# Designing an antibody against a Moraxella PIN domain

How does an antibody grip a surface that is both greasy and polar? The site on this PIN domain-containing protein from Moraxella nonliquefaciens mixes leucines and aromatic rings with charges and amides, spread over helices and loops. A binder must cover the hydrophobic parts without leaving polar groups buried and unpaired.

Target sequence: MYLLDTHIVIWLAQEPQKLNERLKALPLNKSIKVYFSTVNLWEVTIKKALGKADFDIDVKLLYQHLIENWYVQLPVLSRHCLLVQNLPLYHKDPFDKLIIAQTMSENFTLITKDTIISQYPNLKLF

Starting antibody Fv: VH: EVQLVESGGGLVKPGGSLRLSCAASGYEIYEYSMHWVRQAPGKGLEWIGYIYPAFGNTHYNEKFKTRFTISVDKAKNSAYLQMNSLRAEDTAVYYCTRAIGRNNIFAYWGQGTLVTVSS VL: DIQMTQSPSSLSASVGDRVTITCRASEDIYDNLAWYQQKPGKVPKLLIYDASTLQTGVPSRFSGTGSGTDYTLTISSLQPEDVATYFCQQFTPYSSTFGQGTKLEIK

Computed backbone of the complex, before any changes:
């Protein structure tokens, strides 16, 4: 099972041609689930409101696009939040930390372009 | 209620061009993918392609990719199929469609518009 | 590209008969298959999606079964209004392929 980071979620909507065809084919196999986190949506909302986004996306339409393209929503649970306190301090961004914690807690494989991620022990990467 | 109405079909000579229109009502076309499907007389259904209007990305059946272009006009709540370099085998009824839930499951169909390519 | 082959190309049956139409994909399509009905002079109508899920408003005499590459549409008791051409469709988020169709007639 896979979890997307926010950058990948944005590319799926706006620039799908930049993504690996193998990645885009994953949801076609119903034995595989590819999740996006509610944190992905929240990160987009917050960064747009603060003027820190390098993207201009309607978050409602981003959500609809993900569902229509067969991605599955992963809600934030207390076990995800609690696991954050056990992470090494490689990232300071709270969105990245929570997504990493969700990935580890659910034993998923993270889909990301972030090279710092490779420093996390026991984190599966796509 | 979701309604789709195609228009712009007619007779055109080989090598010619034609633009089909699909007027949507009962929803905002900008929020959902819009597909085109055709059916030659007495033949089966053939998917042409789609657009996601909100993001501007398109996907085409490779058979049509070089000659057909899908676009939208948000202000008119309409989609378009531009067809170039038309051939006799492009004679068909052309439908616009919208999916339910998951993309490419077609529950909403227009009535179709006939395109005849003949000398 | 995935190829979809329907069988038979046409059939005739009597009112009340059980009718089956098959659809074969060139590779596993993971139940990403829909069935459409097109009555003479009408637009296509979605009957079944995800191989076996009945669309709202479709009579319960229609059912879909199958997995992998082989799928079947069944009409448990044929009615006069079921005279139509039936199409299967494989679909992905990015593309779609229809079978060539099956004409169903009443004897």
């Amino acid at each position: 099972m896979y979890l997307l980071d926010t950058h990948i979620v944005i590319w799926l909507a706006q620039e799908p041609q930049k993504l690996n065809e193998r990645l885009k084919a994953l949801p076609l196999n119903k034995s595989i689930k590819v999740y996006f986190s509610t944190v992905n949506l929240w990160e987009v909302t917050i960064k747009k409101a603060l003027g820190k986004a390098d993207f201009d996306i309607d978050v409602k339409l981003l959500y609809q696009h993900l569902i229509e393209n067969w991605y599955v929503q992963l809600p934030v649970l207390s076990r995800h939040c609690l696991l954050v306190q056990n992470l090494p301090l490689y990232h300071k961004d709270p969105f990245d930390k929570l997504i990493i914690a969700q990935t580890m807690s659910e034993n998923f494989t993270l889909i990301t372009k972030d090279t710092i991620i490779s420093q996390y022990p026991n984190l599966k990467l796509f | 209620e979701v309604q789709l109405v195609e228009s712009g079909g007619g007779l055109v000579k080989p090598g010619g061009s034609l633009r089909l229109s699909c007027a949507a009502s009962g929803y905002e076309i900008y929020e959902y993918s819009m597909h085109w499907v055709r059916q030659a007389p007495g033949k089966g259904l053939e998917w042409i392609g789609y657009i996601y209007p909100a993001f501007g990305n398109t996907h085409y059946n490779e058979k049509f990719k070089t000659r057909f272009t899908i676009s939208v006009d948000k202000a008119k709540n309409s989609a378009y199929l531009q067809m170039n370099s038309l051939r006799a085998e492009d004679t068909a009824v052309y439908y616009c469609t919208r999916a339910i839930g998951r993309n490419n499951i077609f529950a909403y169909w227009g009535q179709g518009t006939l395109v005849t390519v003949s000398s | 590209d995935i190829q979809m082959t329907q069988s038979p190309s046409s059939l005739s049956a009597s009112v009340g008969d059980r009718v089956t139409i098959t659809c074969r994909a060139s590779e596993d399509i993971y139940d990403n298959l829909a069935w459409y009905q097109q009555k003479p002079g009408k637009v296509p109508k979605l009957l079944i999606y995800d191989a076996s899920t009945l669309q709202t408003g479709v009579p319960s005499r229609f059912s879909g079964t199958g997995s992998g590459t082989d799928y079947t549409l069944t009409i448990s008791s044929l009615q006069p209004e079921d005279v139509a051409t039936y199409f299967c469709q494989q679909f992905t988020p990015y593309s779609s392929t229809f079978g060539q169709g099956t004409k169903l007639e009443i004897k």

HC and LC denote the antibody's heavy and light chains, each numbered sequentially. Every structure and outcome here is computed, and none is a laboratory measurement.

## Design 1

LC Y30 rests on target N29, and LC P93 on target L28, N69 and W70. Suppose we introduce LC Y30T and P93T: what happens to binding?

Predicted binding falls sharply. The antibody no longer settles into a reliable pose, so we cannot read new contacts. Losing tyrosine's broad face or proline's rigidity could be responsible. We keep the starting design.

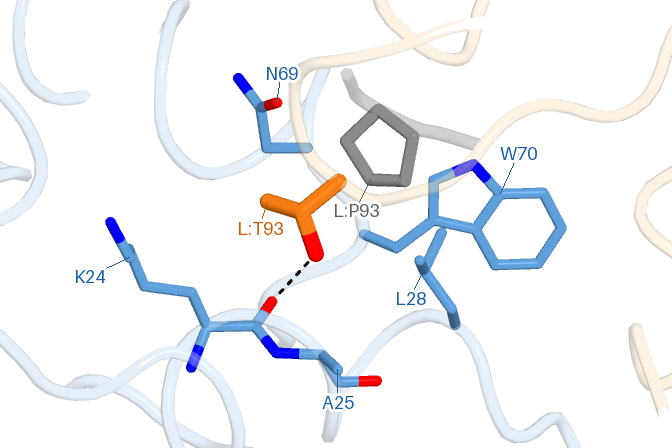
LC P93T near target L28, N69 and W70, with the old side chain gray, the new one orange and target residues blue. Only one of the repeated predictions is pictured each time, with dashes for its possible hydrogen bonds; a bond that most other predictions lack is treated as absent in the text.

## Design 2

HC Y32 grazes target Q64 and E68, HC Y52 lies against target H65, and LC T92 against target L28. Would HC Y32H, HC Y52F and LC T92G be a step backward?

No, they are a predicted step forward, and all three stay. HC H32 hydrogen-bonds to target E68, HC F52 keeps the ring contact, and LC G92 only brushes the target. HC N57 and N103 gain hydrogen bonds to target H65 and N69, respectively. Better polar pairing plausibly helps, though no single replacement can claim the credit.

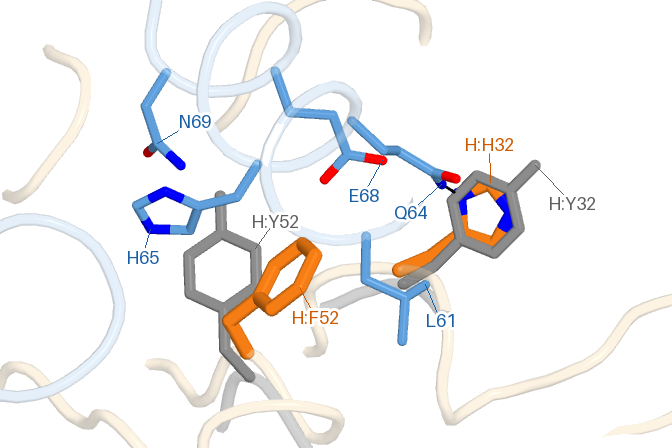
HC Y52F and Y32H near target H65 and E68.

## Design 3

HC F55 nestles among target A13, I57, L61, L62 and H65, while HC G101 hardly reaches target E68. Do HC F55A and G101T compromise recognition?

Yes, modelled recognition suffers, and we keep design 2. HC A55 packs only against target Q14, HC T101 adds little, and HC N57 loses its bond to target H65. Alanine is probably too small for this largely hydrophobic patch.

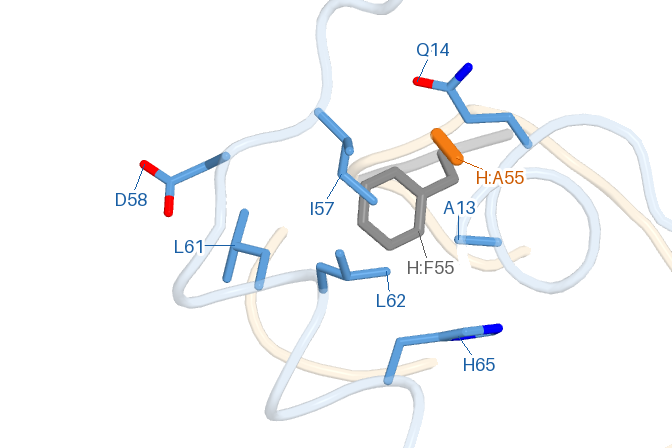
HC F55A beside target A13, I57, L61, L62 and H65.

## Design 4

HC S33 skims target E68, HC N104 has no lasting contact, and LC F91 leans on target W70. What verdict would you give HC S33N, HC N104T and LC F91I?

Favourable: predicted binding goes up, making this the best design so far. HC T104 now meets target W70, while LC I91 and HC N33 touch the target only lightly. With some contacts lost elsewhere, the interface offers no clear explanation for the gain.

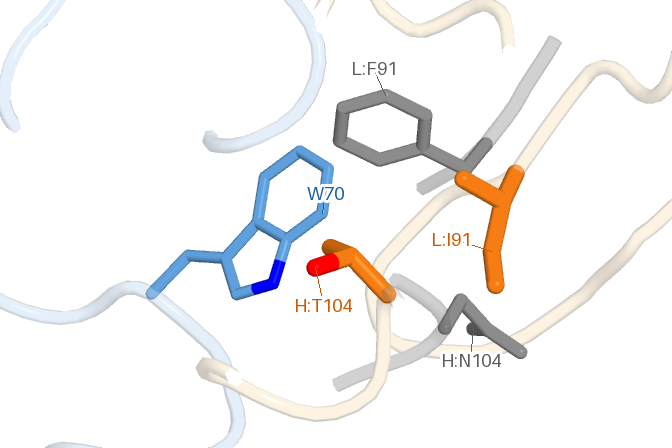
LC F91I and HC N104T around target W70.

## Design 5

HC F52 contacts target H65. LC Y30 covers target L28, N29 and K30, and LC Y94 covers target K24, N69 and Y71, each tyrosine also making a hydrogen bond. Do you expect HC F52L, LC Y30N and LC Y94H to improve, impair or maintain binding?

They likely impair it severely, so design 4 stands. No dependable pose emerges. Shrinking three aromatic side chains at once may remove too much contact surface.

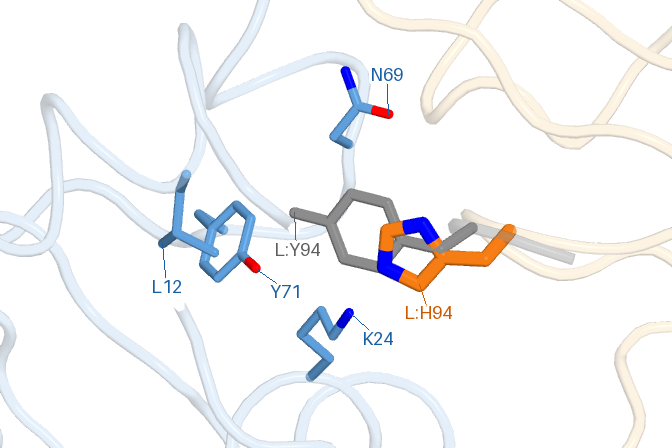
LC Y94H near target K24, N69 and Y71.

## Design 6

HC F52 sits against target H65, LC I91 brushes target L28 and W70, and LC P93 contacts target N69 and W70. What happens with HC F52L, LC I91V and LC P93I?

Predicted binding drops steeply, and we stay with design 4. HC L52 still meets target H65, LC V91 packs against target W70, and LC I93 adds target P27 and L28. Yet HC Y50 and N57 lose hydrogen bonds to target N69 and H65, respectively. Added local packing may come at the price of a poorer overall fit.

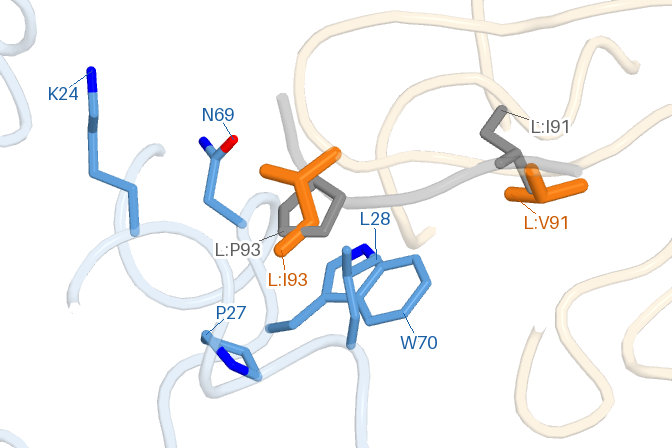
LC P93I and I91V near target P27, L28, N69 and W70.

## Design 7

HC N103 lightly touches target E68 and N69, and LC P93 rests on target N69 and W70. Would HC N103R and LC P93A set the binder back?

Yes, modelled binding worsens greatly, leaving design 4 in place. HC R103 lies against target W70, LC A93 meets only target L28, and the same two HC hydrogen bonds disappear. Threonine, isoleucine and alanine at LC 93 have all accompanied large losses. Proline may shape this loop, although it was never replaced alone.

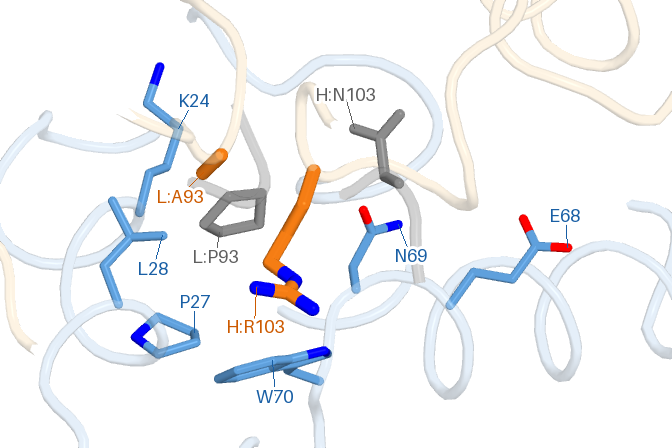
LC P93A and HC N103R near target L28, E68, N69 and W70.

## Design 8

HC Y30 lies on target L61, and HC N33 just reaches target E68. Do HC Y30K and N33H compromise recognition?

No, predicted recognition improves, and both carry forward. HC K30 only grazes target L61, but HC H33 hydrogen-bonds to target E68 and N69, with a further bond from its backbone to E68. The imidazole ring can both donate and accept hydrogen bonds, making histidine the likelier contributor.

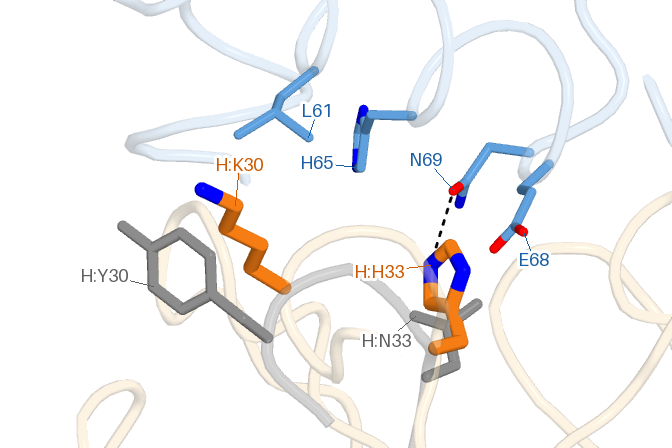
HC N33H and Y30K near target L61, E68 and N69.

## Design 9

HC H33 bonds to target E68 and N69. HC N57 bonds to target H65 and the backbone of target A13, and touches target P16. What is your verdict on HC H33Q and N57L?

Strongly unfavourable: predicted binding goes down, so we keep design 8. HC Q33 retains only the backbone bond, and HC L57 packs against target A13 and P16 without hydrogen bonding. A new salt bridge from HC E31 to target K60 apparently cannot compensate.

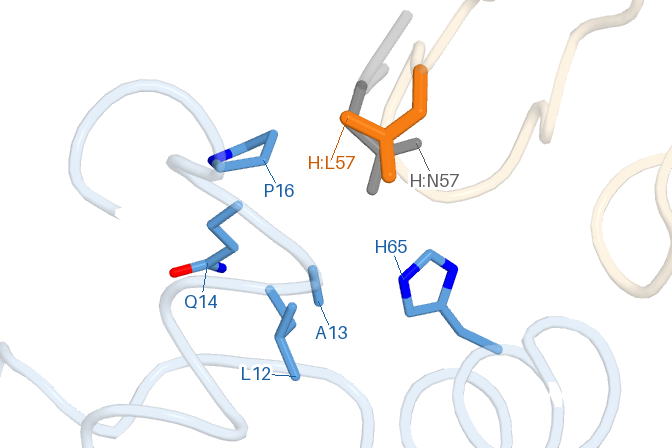
HC N57L beside target A13, P16 and H65.

## Design 10

HC F52 contacts target H65, and HC A54 contacts target L61. Would you estimate that HC F52S and A54S improve, impair or maintain binding?

The prediction is a large impairment, and design 8 stands. HC S54 still meets target L61, but HC S52 has no stable contact, and HC H33 loses its hydrogen bonds. Since both leucine and serine at HC 52 accompany large losses, the ring may help seat neighbouring residues.

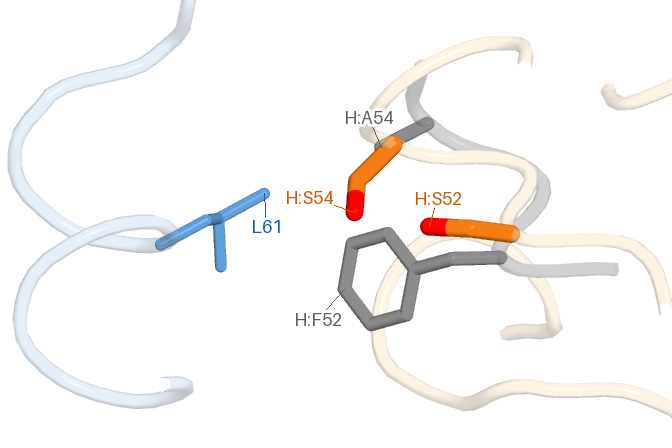
HC F52S and A54S near target L61, with the old binder laid onto the new pose.

## Design 11

Neither HC I100 nor HC A107 makes lasting contact with the target. If we introduce HC I100V and A107G, what happens to binding?

Predicted binding increases, giving a new best design so far. The new residues make no lasting contact either, so contacts cannot explain the result. Trimming these side chains might let CDR-H3 settle differently.

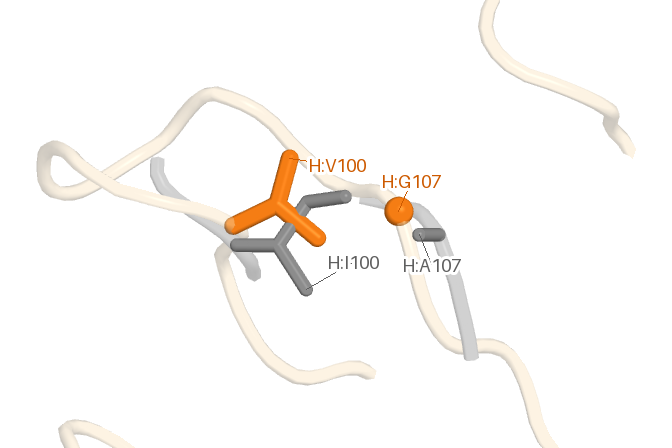
HC I100V and A107G, with no target residue close enough to be drawn.

## Design 12

HC E31 rests on target L61. LC N32 bonds to the backbone of target L28 and touches target W70. Would HC E31D and LC N32Q be a step backward?

Yes, predicted binding worsens, so we keep design 11. HC D31 barely reaches the target, and LC Q32 keeps packing but loses the hydrogen bond. The salt bridge from LC D50 to target K30 also disappears. Each replacement preserves the functional group but changes its reach, which probably matters here.

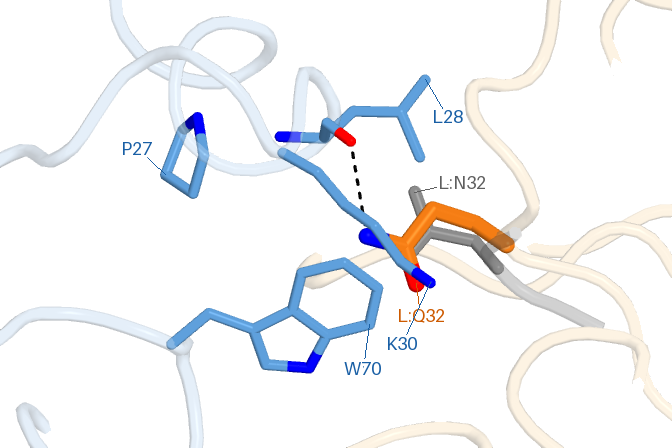
LC N32Q near target L28, K30 and W70.

## Design 13

HC F55 covers the patch around target L61, HC N57 bonds to target A13 and H65, and LC I91 contacts target W70. Do HC F55Y, HC N57D and LC I91R compromise recognition?

Yes, severely in the prediction, and design 11 stands. HC Y55 keeps its packing and adds bonds to the backbone of target D58 and L62, while LC R91 still meets target W70. HC D57 loses the bond to target A13, plausibly because aspartate cannot donate to a backbone carbonyl. Placing two new charges in the interface may also be costly.

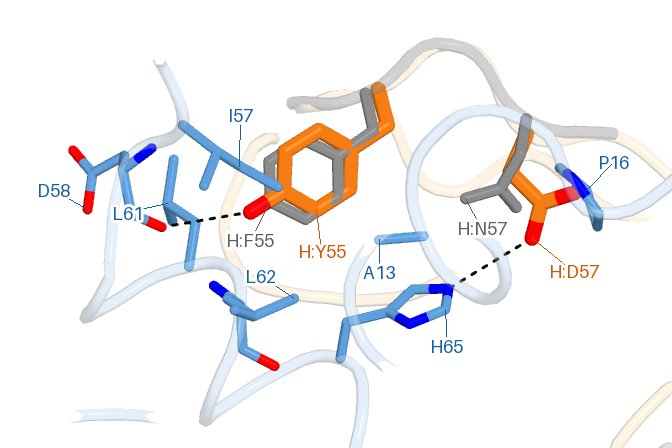
HC F55Y and N57D near target A13, D58, L62 and H65.

## Design 14

HC H32 bonds to target E68. LC Y94 touches target K24 and N69 and bonds to target Y71. How would you judge HC H32D and LC Y94W?

Unfavourably: predicted binding goes down, and we keep design 11. LC W94 reaches further, to target L12 and H65, and trades its bond to target Y71 for one to the backbone of target K24. HC D32, however, puts a negative charge beside target E68, and that repulsion probably outweighs any added packing.

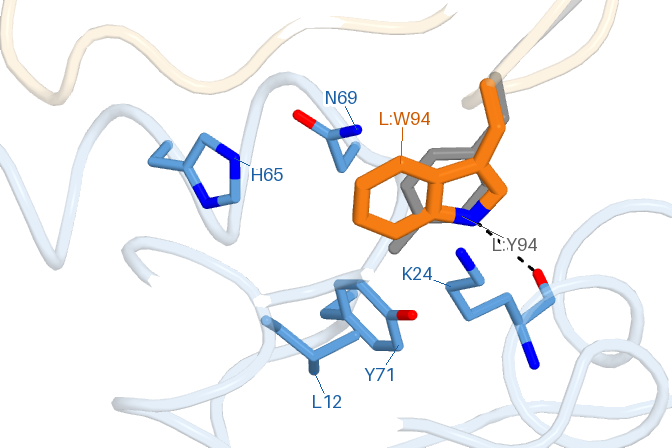
LC Y94W among target L12, K24, H65, N69 and Y71.

## Design 15

HC F55 spans the patch around target L61, the HC N103 backbone bonds to target E68 and W70, and LC D31 grazes target K30. Will HC F55V, HC N103Q and LC D31R improve, impair or maintain binding?

They likely impair it greatly, and none is kept. HC Q103 adds a bond to target N69, but HC V55 contacts only target Q14 and I57, and LC R31 sits against the like-charged target K30. As with alanine at HC 55, the patch is largely vacated and HC N57 loses its bond to target H65.

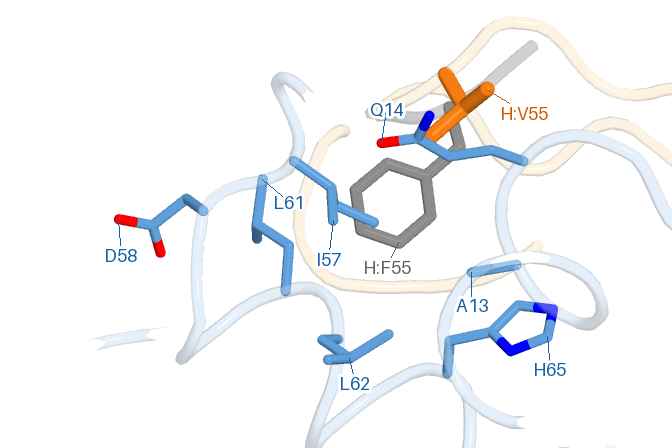
HC F55V near target Q14, I57, L61 and H65.

## What this target wants

Design 11 is the best overall, with a confidently modelled interface and far better predicted binding than the start. It carries HC Y30K, Y32H, S33H, Y52F, I100V, N104T and A107G, plus LC F91I and T92G.

Final sequence: VH: EVQLVESGGGLVKPGGSLRLSCAASGYEIKEHHMHWVRQAPGKGLEWIGYIFPAFGNTHYNEKFKTRFTISVDKAKNSAYLQMNSLRAEDTAVYYCTRAVGRNTIFGYWGQGTLVTVSS VL: DIQMTQSPSSLSASVGDRVTITCRASEDIYDNLAWYQQKPGKVPKLLIYDASTLQTGVPSRFSGTGSGTDYTLTISSLQPEDVATYFCQQIGPYSSTFGQGTKLEIK

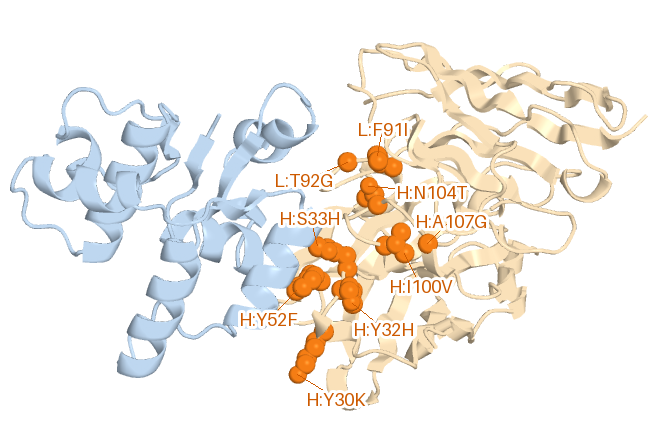
The whole final complex, with the target pale blue, the binder pale orange and side chains that differ from the start as orange spheres.

Because replacements always came in groups, lessons about single positions remain inferences. On the HC, the predictions favor phenylalanine at 52 against target H65 and at 55 over the patch around target L61. They favor histidines at HC 32 and 33 to pair with target E68 and N69, and asparagine at HC 57 to bridge target A13 and H65.

Around target L28 and W70, they favor keeping LC P93 and the short amide of LC N32, with the HC N103 backbone bonding nearby. Tyrosines at LC 30 and 94 add broad contact, and LC D50 complements target K30.

The predictions argue against shrinking these aromatic residues, replacing the proline, removing hydrogen-bond donors, or placing like charges beside target E68 or K30.